Engineer: A pair of neighbouring phenylalanines stands out on one strand of this site. The target is dihydrofolate reductase from an unclassified Bacteroidota organism, and the binder is a 72-residue minibinder.

Target sequence: MQISIIVAMGIDNVIGYKNQLLCNMPADLKHFKNLTTNHHIIMGRKTFESIGKALPNRTNIILSHSLTNNDYERDDNIVVFDNINKAIKFANKNNENELFIIGGGEIYKSAIDLADKLYITKIENNFEGDTYFPLIDYSKWKLVCESFFSRDEKNNFNYSFSLYNKITNFGRS

Starting binder: MRLSKEEIEKIRKENNAEQVIYVNLAETNVKLDDVLAVMSDEGREKLKKGKVYFFIKDGFLVIVISEDFKVQ

The two are predicted to dock like this:
């Protein structure tokens, strides 16, 4: 099973402000939907509350110590765990081939060392923010491919989609 | 090994490109699905129809999705 992080960030790796997404980028929302649909997604409680509902056509795994599965008994696509390793085991037992970690900042910090792939959307703007993606050690990550896009009528900023693989052959470097 | 922002813009303008994709040739396990994962829906459709140019530059396979490309 592959463990993937997916994240959208501004120039200074900012990912959020006051528990909200930085901006509405339709191309990024489409990209996110295309990658995550029909997969297990892992998120923190604050990210789930910010979204406001389970994302359809995905298994929504919420990491929380305060929420329980009883809170969501009537929702077949929500599952609650109190740690990320239980969530990973659950997805693997359900024959998941690619598990997505979707945030927020605390979840990214705990997940970055577990992940095999990193899907980054870079939005070419300096957003005000209070939440940042953890520092990426690029000696551990190899760029696979990257696409560049200009802003347009619907997408207010230039942006790119990139994929990194974790370097596994150099685990002792 | 990453192309500069200036090089990217030059390639886009010279080719009238709506999308430019860079594939790192130093990565030996690149799959087609990895390339597709960073493309737009429009880019994927043009790739399926062969409406692409490609070349190698500085260790990258550069795939260009151009509006001017015609399949004859």

How do they fit together?

Analyst: All structures and outcomes here are model predictions, and none is an experimental measurement. The binder's first strand pairs with the target strand carrying those rings, Phe148 and Phe149. The binder's first helix touches target Phe148, while its second lies across the target's sheet. Each trial alters the parent sequence, meaning the best design so far.

Engineer: What does Arg12→Gln do in the binder's first helix?

Analyst: It is predicted to leave binding about the same. Arginine only grazes target Phe148, Phe149 and Ser150, whereas glutamine hydrogen-bonds to the backbone of Phe148. That bond may merely replace one with water. The parent sequence keeps arginine.

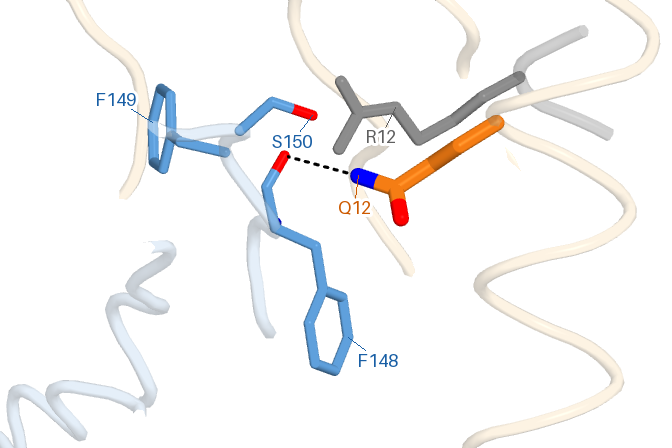
Binder Arg12→Gln beside target Phe148, Phe149 and Ser150, with the old side chain gray, the new one orange and target residues blue. Only one of the repeated predictions is pictured each time, with dashes for its possible hydrogen bonds; the text goes by what most predictions agree on, which may be fewer bonds.

Engineer: And Glu27→Val, in the loop after the binder's first strand?

Analyst: This mutation is predicted to improve binding. Both side chains rest against target Lys142, and valine plausibly suits the hydrocarbon stem of that lysine better. Elsewhere, binder Tyr22 gains packing with target Glu146, while binder Asp34 loses it with target Val144. Val27 joins the parent sequence.

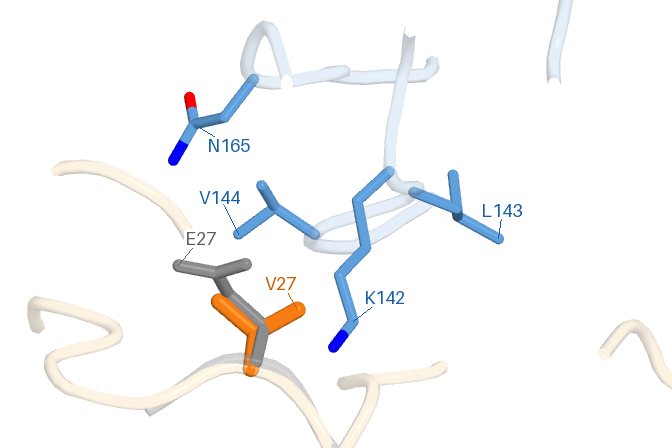
Binder Glu27→Val with target Lys142, Leu143, Val144 and Asn165.

Engineer: How does Gln19→Glu fare on the binder's first strand?

Analyst: Predicted binding hardly moves. The side chains have similar shapes and both lie against target Phe149, so the contact seems indifferent to the added charge. Glutamine stays.

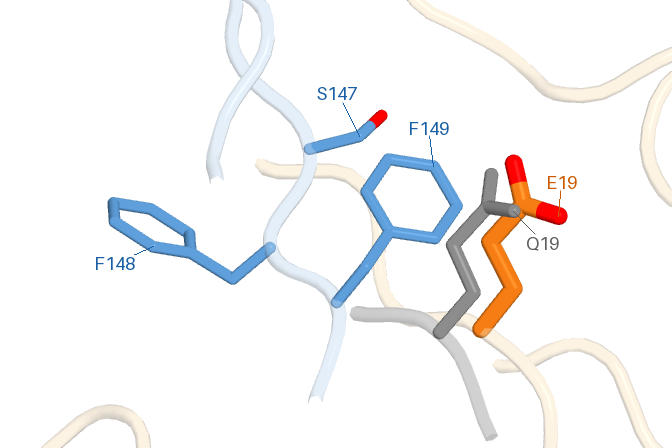
Binder Gln19→Glu with target Ser147, Phe148 and Phe149.

Engineer: What about Ala37→Tyr in the binder's second helix?

Analyst: It is predicted to destabilize the complex severely. Alanine sits lightly by target His31, Leu35 and Tyr119. Tyrosine presses on Leu35 and makes a backbone hydrogen bond to His31, but binder Val38 loses contact with target Glu146 and Ser162, and binder Asp41 loses its bond to target Asn34. The ring probably wedges the helix out of position, and alanine is retained.

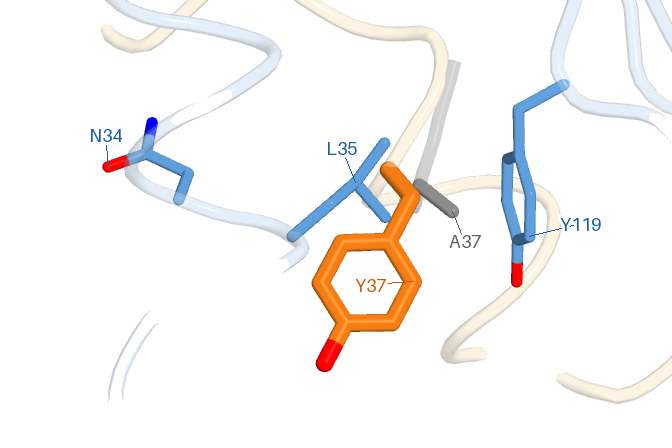
Binder Ala37→Tyr with target Asn34, Leu35 and Tyr119.

Engineer: Back on the binder's first strand, what comes of Tyr22→Arg?

Analyst: Arginine is predicted to stabilize the complex. It preserves tyrosine's backbone pairing with target Glu146 and its packing against Glu146 and Phe148, and adds a salt bridge to Glu146. Binder Ile21 also settles against target Ser147, while binder Arg2 loses a hydrogen bond to target Tyr164. The gain could come from the charge or from exchanging a rigid ring for a more adaptable chain. Arg22 is carried forward.

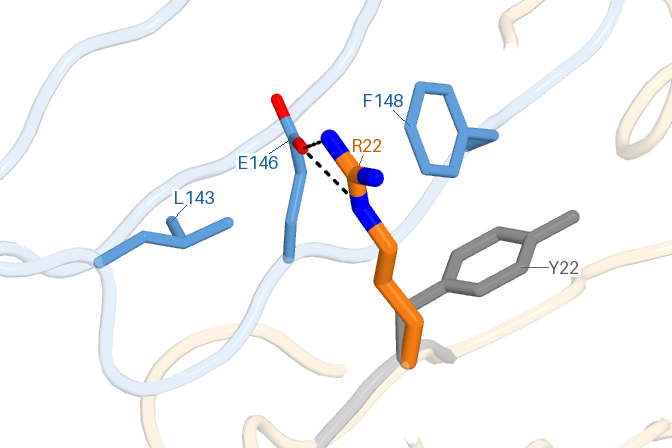
Binder Tyr22→Arg with target Leu143, Glu146 and Phe148.

Engineer: What happens with Met39→Ile, in the loop after the binder's second helix?

Analyst: The swap is predicted to impair binding. Either residue only brushes target Ser147, so the contacts do not explain it. A branched side chain might fit the binder's own loop less well. Methionine remains.

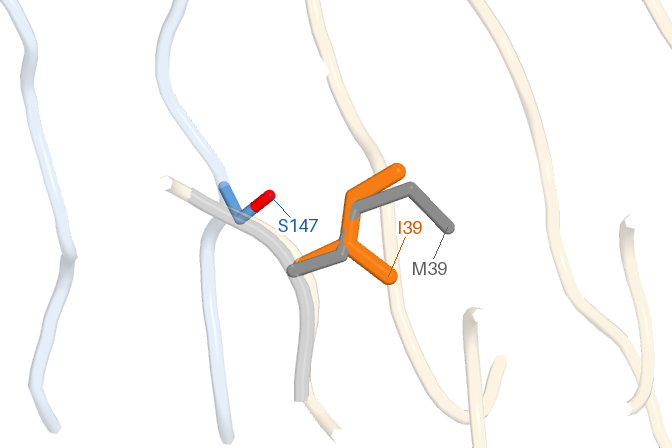
Binder Met39→Ile with target Ser147.

Engineer: And Val20→Ala, on the binder's first strand?

Analyst: That is predicted to destabilize the complex. Valine's backbone hydrogen bond to target Phe148 disappears, leaving alanine in glancing contact, and binder Ile21 and Val38 stop packing against target Ser147. Valine favors strand geometry more than alanine does, so it may hold this segment in shape. The parent sequence is unchanged.

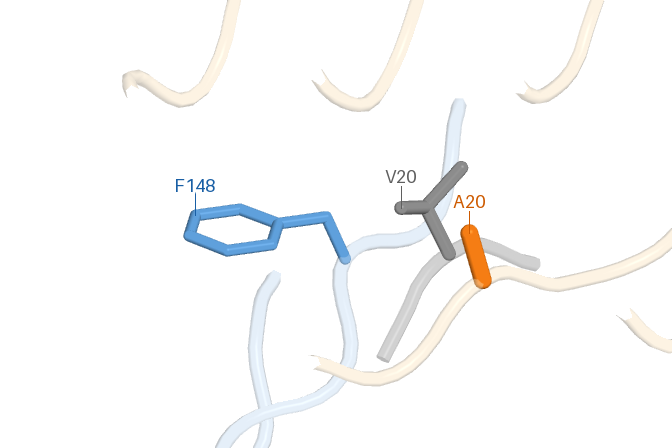
Binder Val20→Ala with target Phe148.

Engineer: Further along that strand, what does Asn24→Phe do?

Analyst: It is predicted to impair binding greatly. Asparagine hydrogen-bonds to the backbone of target Leu143 and nestles against Val144. Phenylalanine keeps the backbone pairing with Val144 but gives up those other interactions. Its new contact with target Lys142, and that of binder Val23 with target Cys145, apparently cannot replace a well-placed amide. Asn24 stays.

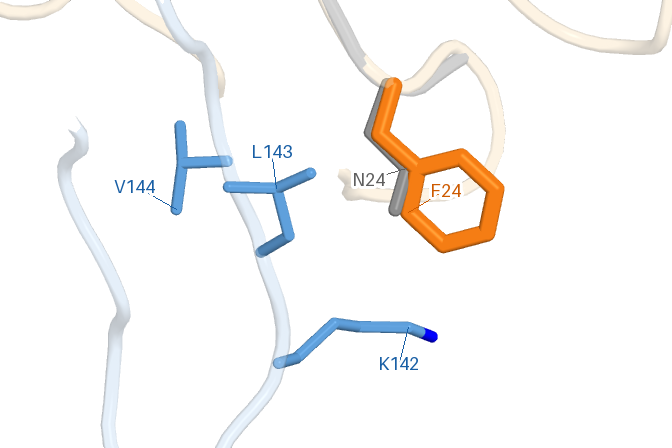
Binder Asn24→Phe with target Lys142, Leu143 and Val144.

Engineer: How does binder Arg22→Leu compare with the parent sequence?

Analyst: The complex is predicted to be about equally stable. Leucine retains the backbone bond to target Glu146 and the contact with Phe148, but loses the salt bridge and packing with Glu146. Binder Arg2 regains its bond to target Tyr164. The salt bridge therefore looks dispensable, and the earlier gain may owe more to replacing tyrosine. Arginine is kept.

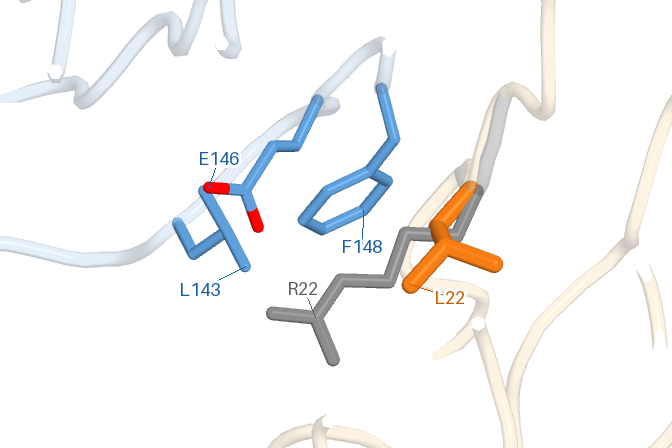
Binder Arg22→Leu with target Leu143, Glu146 and Phe148.

Engineer: What about Asp34→Glu in the binder's second helix?

Analyst: No real change in binding is predicted. Aspartate forms a salt bridge with target Lys117 and touches Leu163. The longer glutamate loses that bridge but lies against both target Val144 and Leu163, perhaps an even trade. Aspartate remains.

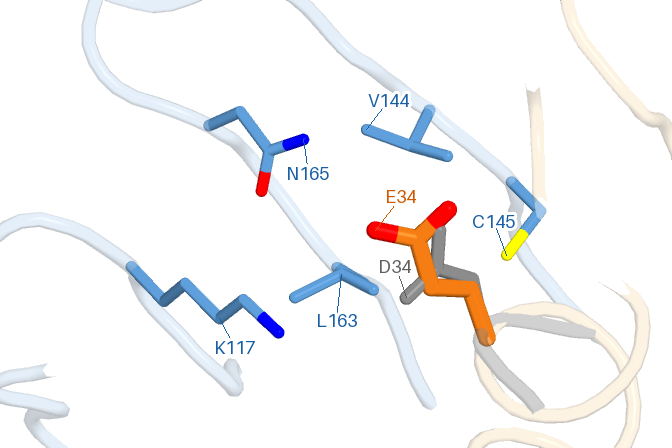
Binder Asp34→Glu with target Lys117, Val144 and Leu163.

Engineer: In the same helix, how does Val38→Lys turn out?

Analyst: Lysine is predicted to destabilize the complex sharply. Valine fits among target Cys145, Glu146, Ser147, Phe161 and Ser162, with a backbone hydrogen bond to Ser147. Lysine finds no lasting contact, probably because this snug patch cannot accommodate a long, charged chain. The binder shifts, so its Arg22, Val30 and Asp34 lose packing, its Ala17 and Glu18 bond to target Ser150, and its Glu9 approaches the like charge of target Glu124. Valine is retained.

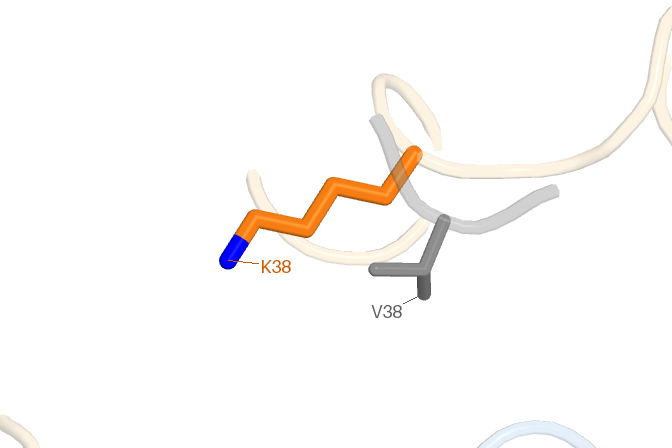
Binder Val38→Lys, with the old binder overlaid on the new pose and no target residue near enough to draw.

Engineer: And Ser40→Asp, in the binder loop that follows?

Analyst: It is predicted to be roughly neutral for binding. Both small residues touch target Phe149, and an added contact between binder Val38 and target Leu163 brings no evident benefit. Serine stays.

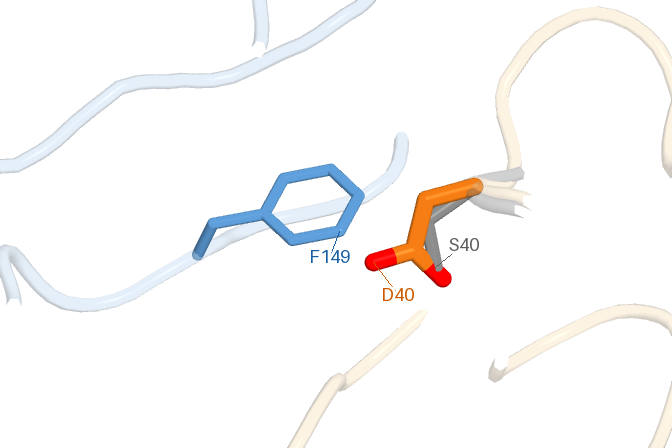
Binder Ser40→Asp with target Phe149.

Engineer: What does the trial of Val20→Gln show on the binder's first strand?

Analyst: Glutamine is predicted to impair binding severely. The backbone bond to target Phe148 survives, yet binder Ile21 and Val38 lose their packing against target Ser147, just as with alanine. This suggests that valine's compact, branched shape helps seat its neighbours, which the backbone bond alone cannot ensure. The parent sequence keeps Val20.

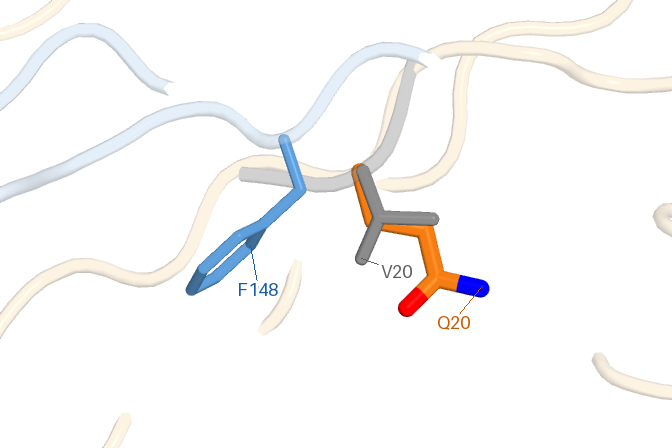
Binder Val20→Gln with target Phe148.

Engineer: In the binder's third helix, what follows from Asp41→Gln?

Analyst: Predicted binding holds about level. Aspartate has a salt bridge to target Lys30 and a hydrogen bond to Asn34, while glutamine has no persistent partner. Competition from water may make those links worth little. The mutation is not adopted.

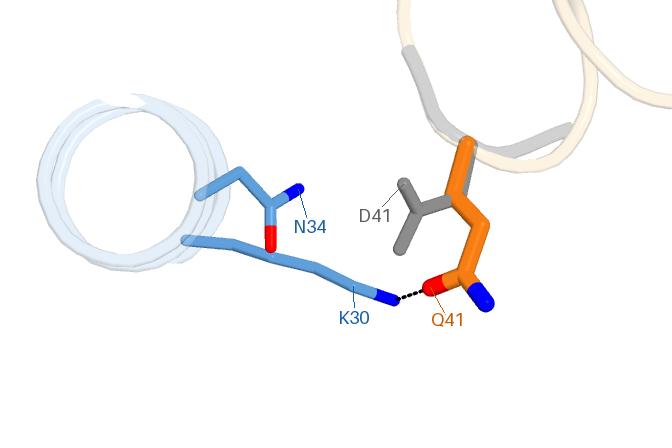
Binder Asp41→Gln with target Lys30 and Asn34.

Engineer: And Asp41→Glu at that position?

Analyst: Again, the predicted stability is much the same. Glutamate keeps the salt bridge and leans against target Lys30, but drops the bond to Asn34. Since neutral glutamine does about as well, the charge seems optional. Aspartate stays.

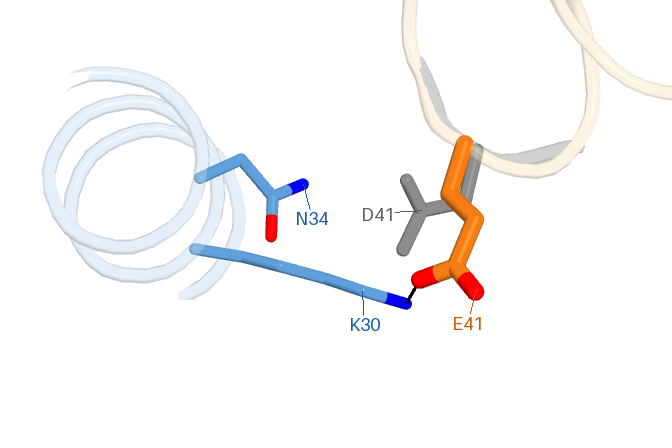
Binder Asp41→Glu with target Lys30 and Asn34.

Engineer: What is the effect of Val23→Phe on the binder's first strand?

Analyst: It is predicted to destabilize the complex greatly. Valine only skims target Val144 and Cys145, whereas phenylalanine packs against both, so the contacts alone do not account for the loss. The ring may crowd the paired strands or the binder's own core. Valine remains.

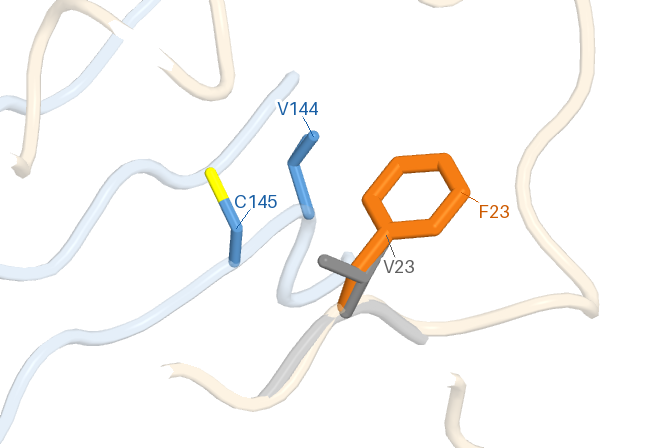
Binder Val23→Phe with target Val144 and Cys145.

Engineer: How about Tyr53→Lys, on the binder's second strand?

Analyst: This mutation is predicted to improve binding. Neither residue makes a sustained contact with the target, so the interface offers no direct explanation. An effect on the binder's fold or overall charge is possible. Lys53 enters the parent sequence.

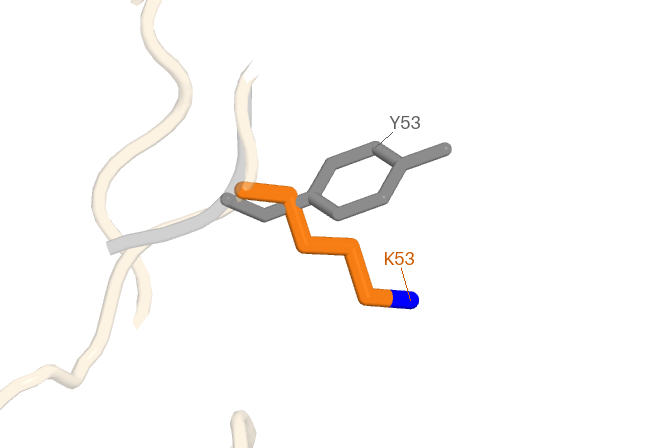
Binder Tyr53→Lys, with no target residue close enough to draw.

Engineer: Which design comes out best overall?

Analyst: The one combining Glu27→Val, Tyr22→Arg and Tyr53→Lys. Together they are predicted to improve binding greatly over the start, and the interface is modelled with confidence.

Final binder: MRLSKEEIEKIRKENNAEQVIRVNLAVTNVKLDDVLAVMSDEGREKLKKGKVKFFIKDGFLVIVISEDFKVQ

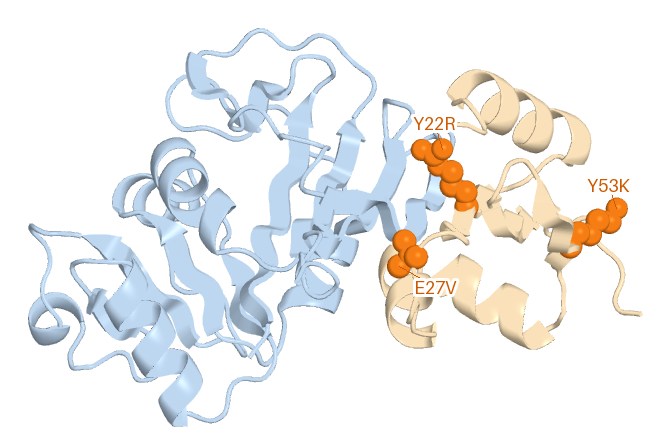
The whole final complex, with the target pale blue, the binder pale orange and the side chains that differ from the start as orange spheres.

Engineer: So what does this target want from a binder?

Analyst: The predictions favor a strand whose positions 20, 22 and 24 pair with the backbone of target Phe148, Glu146 and Val144. On that binder strand, they prefer valine over alanine or glutamine at 20, arginine or leucine over tyrosine at 22, and at 24 an asparagine that reaches the backbone of target Leu143. They also favor a compact hydrophobic residue at binder 38, seated by target Cys145 and Phe161, and valine over glutamate at binder 27, beside target Lys142. Binder Met39 and Lys53 are preferred for reasons the contacts leave open.

Binder positions 12, 19, 34, 40 and 41 tolerate the polar swaps tried, and no salt bridge tested looks essential on its own. The predictions argue against a long, charged chain at binder 38 and against aromatic rings at binder 23, 24 and 37, where extra bulk makes new contacts yet is expected to leave the complex far less stable.